# Reshaping a minibinder for a Chloroflexota FMN reductase-like protein

We start with a 63-residue minibinder that lays two helices across its target, an NADPH-dependent FMN reductase-like domain-containing protein from Chloroflexota.

Here is the target: MHDGYIFTLGICGSTMASGPAPASLDLMLAALAPVKRAAYFGEVLISTDLPSLDDPLTTPVLNDIADADVLLITTPLPGGKLPARMHALVRQIEQATPVDRRRFAVIVAFTDGTTEGLWPLRHALDAAAIEVLSELYAPAEADLDELTPELTSLAHMVYERAHALHPEALT

And here is the starting binder: MVTKEDKLEVIERFLDIAEKAYKKIKRILDNGSDDDSIIQTAKVLKMLKVYAEALIEWLEKNA

The binder's first helix runs from the target's loop around L50 to its helix around D26. The second crosses the target's Y5, F7 and F41 and reaches P60 and D64. All the structures and binding effects we discuss are computed, and none has been tested experimentally.

## 1. D36V

Our first swap puts valine at D36, in the binder's second helix. The aspartate hydrogen-bonds to target Y5 and rests against K36.

In silico, affinity declines relative to the running best, here the starting design. Valine still touches K36 but cannot make the hydrogen bond, which probably contributes to the loss. Farther away, binder K23 loses its salt bridge to target D26.

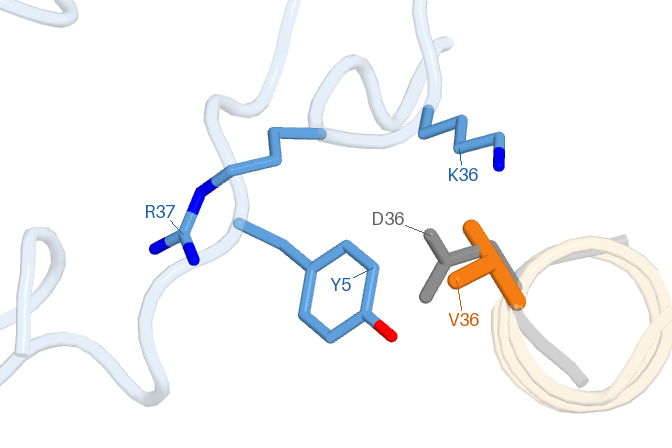
D36V, with the old side chain in gray, the new one in orange, and target Y5, K36 and R37 in blue. Here and below, any dashes link polar atoms that lie close in one sampled model; some don't hold up in repeat predictions, and the text doesn't count them.

## 2. V10H

In the first helix, V10H replaces a valine nestled against target P56 and L57.

The model says this weakens the interface. Histidine hydrogen-bonds to target D55 and keeps P56, but gives up L57. The polar bond apparently fails to repay the lost hydrophobic contact.

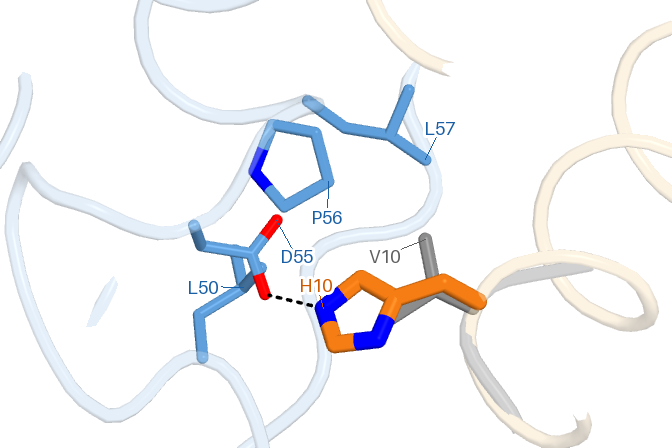
V10H beside target L50, D55, P56 and L57.

## 3. D6I

One turn earlier, D6I puts a hydrophobic side chain where aspartate meets target L50.

Predicted affinity stands about level with the running best, so we keep the aspartate. Isoleucine only grazes target L50 and L53, perhaps burying too little surface to matter.

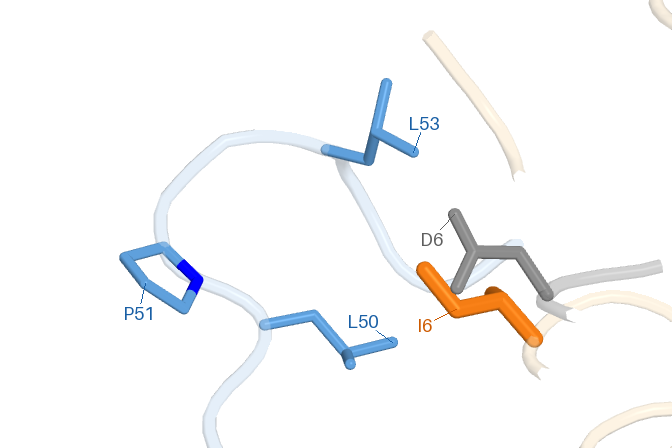
D6I beside target L50, P51 and L53.

## 4. K43E

K43E reverses a charge in the second helix, where lysine forms a salt bridge with target D3 and lies against Y5.

The calculation suggests poorer binding. Glutamate finds no lasting partner on the target, plausibly because D3 now faces a like charge.

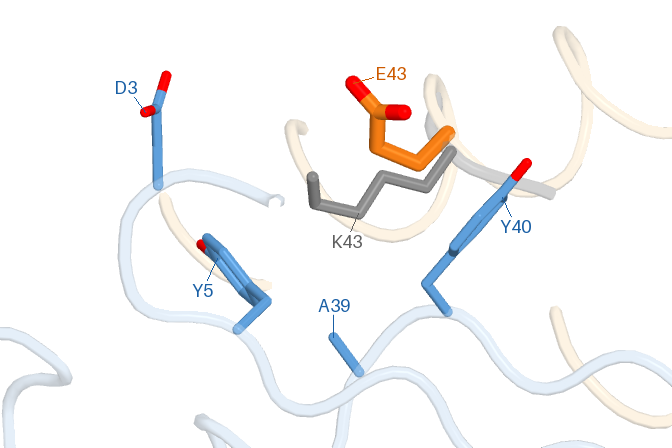
K43E with target D3, Y5, A39 and Y40.

## 5. Y51I

Farther along that helix, Y51I replaces a tyrosine that sits among target L57, P60, V61 and D64 and hydrogen-bonds to D64.

The predicted effect is a far looser hold. The model cannot place this mutant reliably, so we have no new contacts to read. Isoleucine may suffer from lacking both the ring's reach and its hydroxyl.

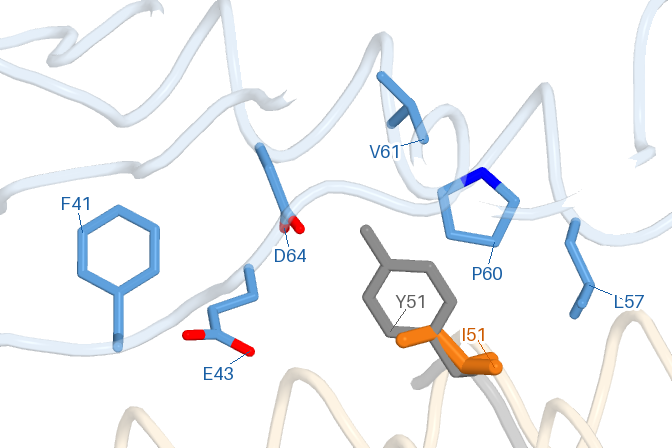
Y51I with target F41, L57, P60, V61 and D64.

## 6. Q40W

Q40W brings tryptophan to a second-helix site where glutamine leans on target Y5.

According to the prediction, this mutant binds far worse than the running best. No trustworthy arrangement emerges, and we can only suspect that the large, rigid ring fits badly.

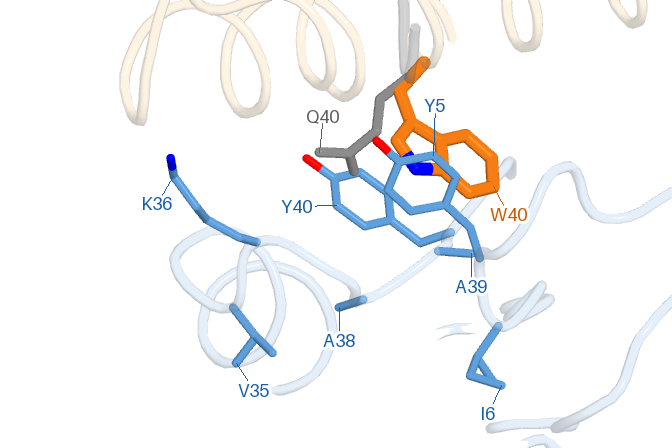
Q40W with target Y5, K36, A38 and Y40.

## 7. D6E

Back at binder D6, next to target L50, D6E keeps the charge and adds a carbon.

Computed affinity is on par with the running best, which remains the starting design. Glutamate touches target P51 instead. Given the isoleucine result, this edge of the interface seems fairly indifferent to chemistry.

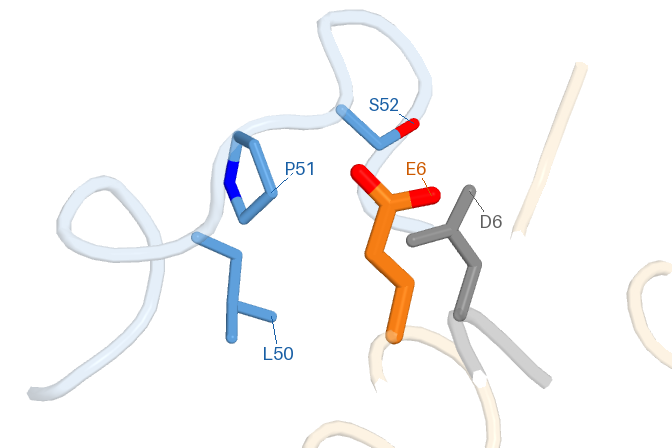
D6E beside target L50, P51 and S52.

## 8. V44I

V44I also adds a carbon, to a second-helix valine that only brushes target Y40 and F41.

The model says the interface strengthens, and this mutant becomes the running best. Isoleucine settles against F41, likely filling a small hydrophobic gap. The first helix gains contacts too: binder I17 reaches target F41, binder K24 meets target L29, and binder R13 hydrogen-bonds to the backbone of target L45.

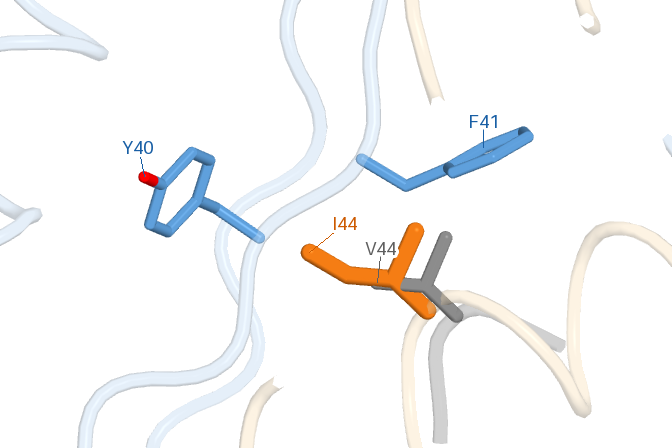
V44I beside target Y40 and F41.

## 9. I39W

With V44I carried forward, I39W enlarges a second-helix residue that rests on target Y5.

Expected affinity falls below that of the running best. Tryptophan still touches Y5, and new hydrogen bonds appear elsewhere, but binder K43 loses its own contact with Y5. The ring may crowd that neighbor, though the contacts don't settle it.

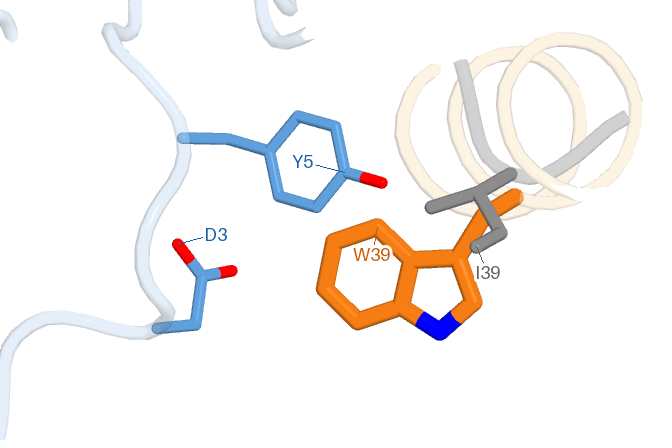
I39W beside target D3 and Y5.

## 10. A54I

Late in the second helix, A54I replaces an alanine lying against target P60.

The calculation points to much poorer binding, and gives no dependable picture of the complex. Presumably the surfaces come close enough here to admit a methyl group but exclude a branched side chain.

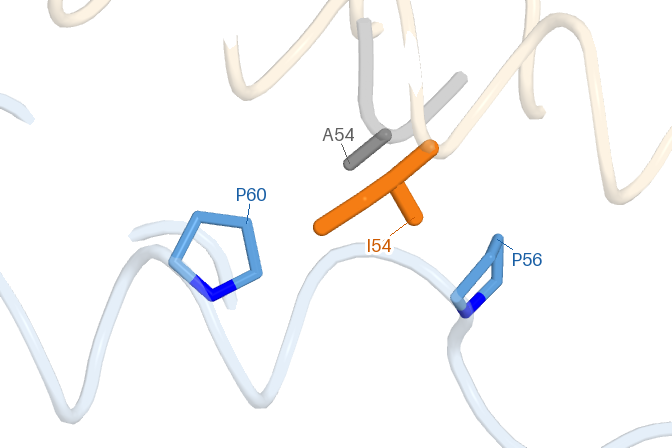
A54I beside target P56 and P60.

## 11. K43N

We return to the binder lysine that pairs with target D3 and touches Y5. K43N makes it shorter and neutral.

The modeled hold is far looser. Asparagine merely skims target F7 and F41, while binder I17 and Y51 lose F41 and binder M47 loses F7. Since a neutral replacement also hurts, repulsion cannot be the whole story at this position. Lysine's reach and positive charge probably both count.

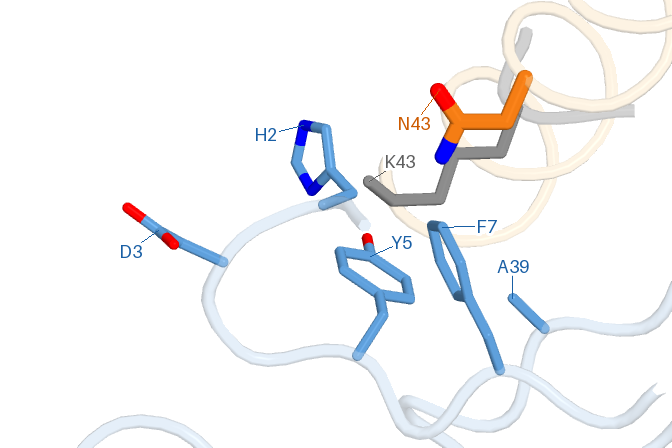
K43N with target D3, Y5, F7 and A39.

## 12. Q40Y

In the running best, binder Q40 touches target Y5 and A38. Q40Y puts tyrosine there.

This mutant is predicted to bind far worse. Yet the tyrosine contacts target Y5 and the loop from K36 to A39, hydrogen-bonding to the backbone of R37 and A38. Elsewhere, binder K23 loses its salt bridge to target D26, and binder D36 loses target K36. As with tryptophan, a ring may disturb how the binder sits, however rich its own contacts look.

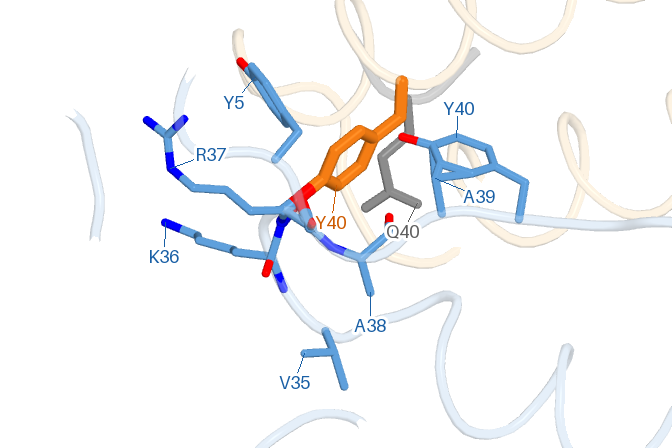
Q40Y with target Y5 and the stretch from V35 to Y40.

## 13. Y51W

Y51W exchanges one aromatic for another. The binder's tyrosine currently touches target F41, P60, V61 and D64, and still hydrogen-bonds to D64.

In silico, affinity drops steeply, and the binder's placement is uncertain. With isoleucine and tryptophan both disfavored, we can infer that the site prefers tyrosine's shape, its hydroxyl, or both.

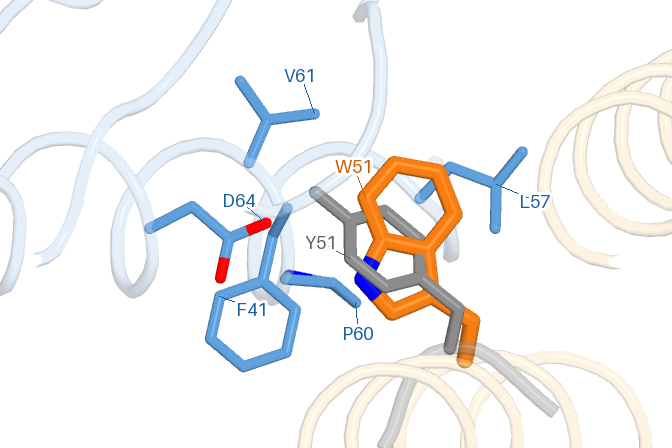
Y51W with target F41, L57, P60, V61 and D64.

## 14. M47R

M47R puts a charge in the middle of the second helix, where methionine lies against target F7 and F41.

The model says this strengthens the interface, so the running best now carries both V44I and M47R. Arginine gives up F41, keeps F7, and forms salt bridges with target D64 and D67. Its long stem likely preserves some hydrophobic contact while its tip reaches the acidic patch.

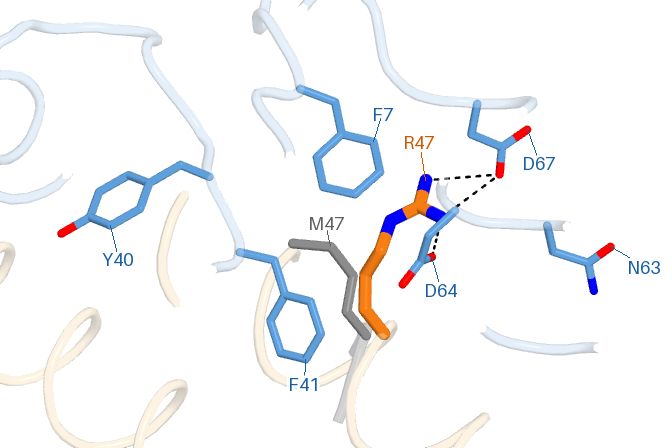
M47R with target F7, F41, D64 and D67.

## 15. N31E

At the end of the first helix, N31E replaces an asparagine resting on target P34.

Predicted affinity stands below that of the running best. Glutamate makes only glancing contact with target A33 and P34, and binder K23 loses its salt bridge to target D26. These nonpolar neighbors probably offer a charge little in return.

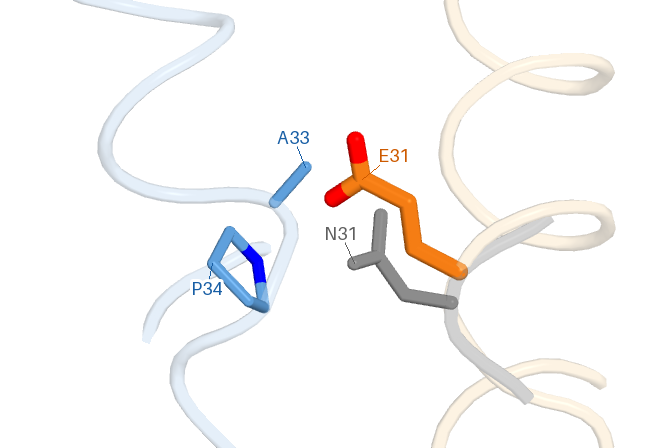
N31E beside target A33 and P34.

## 16. R47Y

R47Y offers an aromatic ring in place of the binder arginine that touches target F7 and pairs with D64 and D67.

The calculation suggests much poorer binding. Tyrosine meets target F7 and Y40 and hydrogen-bonds to D67, but the salt bridges vanish. Binder I17 also loses target F41, and binder I28 loses target Y40. This supports the idea that charge gives arginine its advantage.

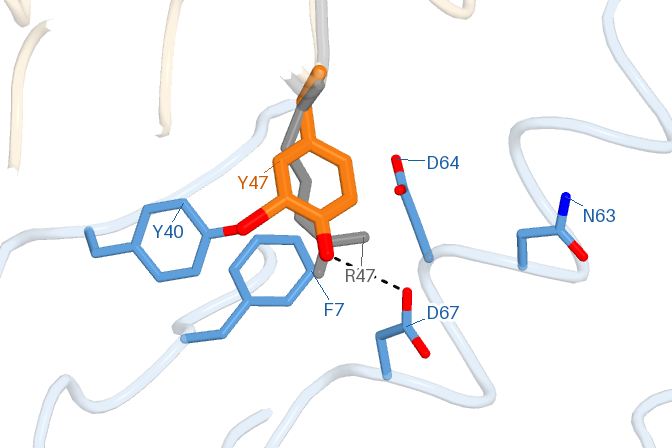
R47Y with target F7, Y40, D64 and D67.

## 17. N31Y

N31Y tries the same ring at the binder asparagine beside target P34.

The predicted hold is neither appreciably tighter nor looser, so asparagine stays. Tyrosine lies against both A33 and P34 of the target. It avoids glutamate's charge, but its extra contact seems to add little.

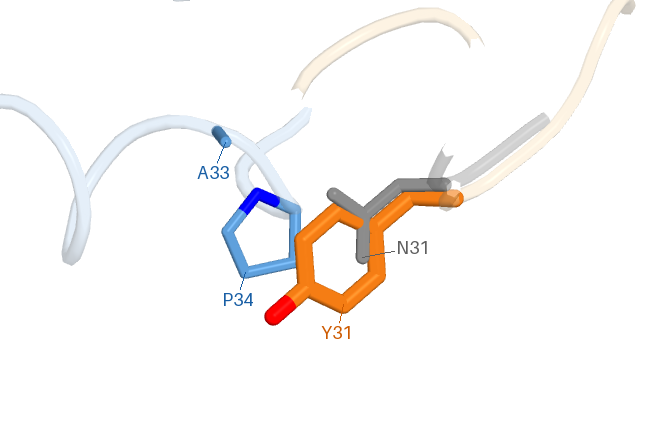
N31Y beside target A33 and P34.

## What this target wants

The best design overall carries V44I and M47R. It is predicted to bind far better than the start, with a confidently modeled interface.

Here is its sequence: MVTKEDKLEVIERFLDIAEKAYKKIKRILDNGSDDDSIIQTAKILKRLKVYAEALIEWLEKNA

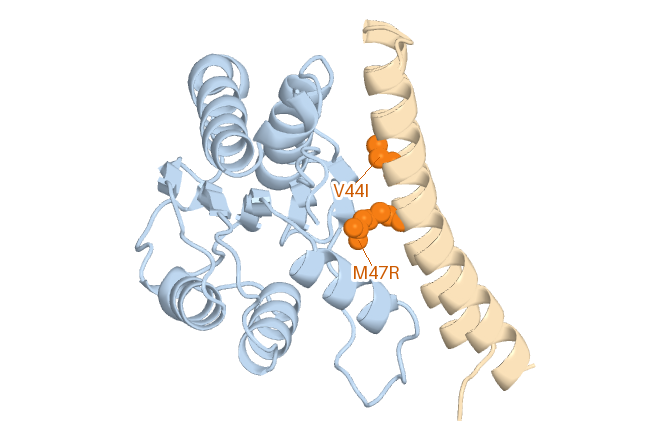
The whole final complex, with the target in pale blue, the binder in pale orange, and the V44I and M47R side chains as orange spheres.

The predictions favor a second helix that matches both the target's aromatic residues and the acids beside them. On the binder, that means isoleucine at 44 against target F41, lysine at 43 for target D3, arginine at 47 for target D64 and D67, and tyrosine at 51 to lie against target P60 and V61 while bonding to D64. They also favor aspartate at binder position 36 for target Y5 and, in the first helix, a hydrophobic valine at 10 for target P56 and L57.

Extra bulk needs care. The models prefer alanine to isoleucine at binder position 54, and disfavor tryptophan at 39 and 51 and both rings tried at 40. They also argue against giving up the positive charge at 43 or 47, or placing glutamate at 31. Binder position 6 tolerates both swaps tried, and 31 accepts tyrosine, but neither site yields a predicted gain.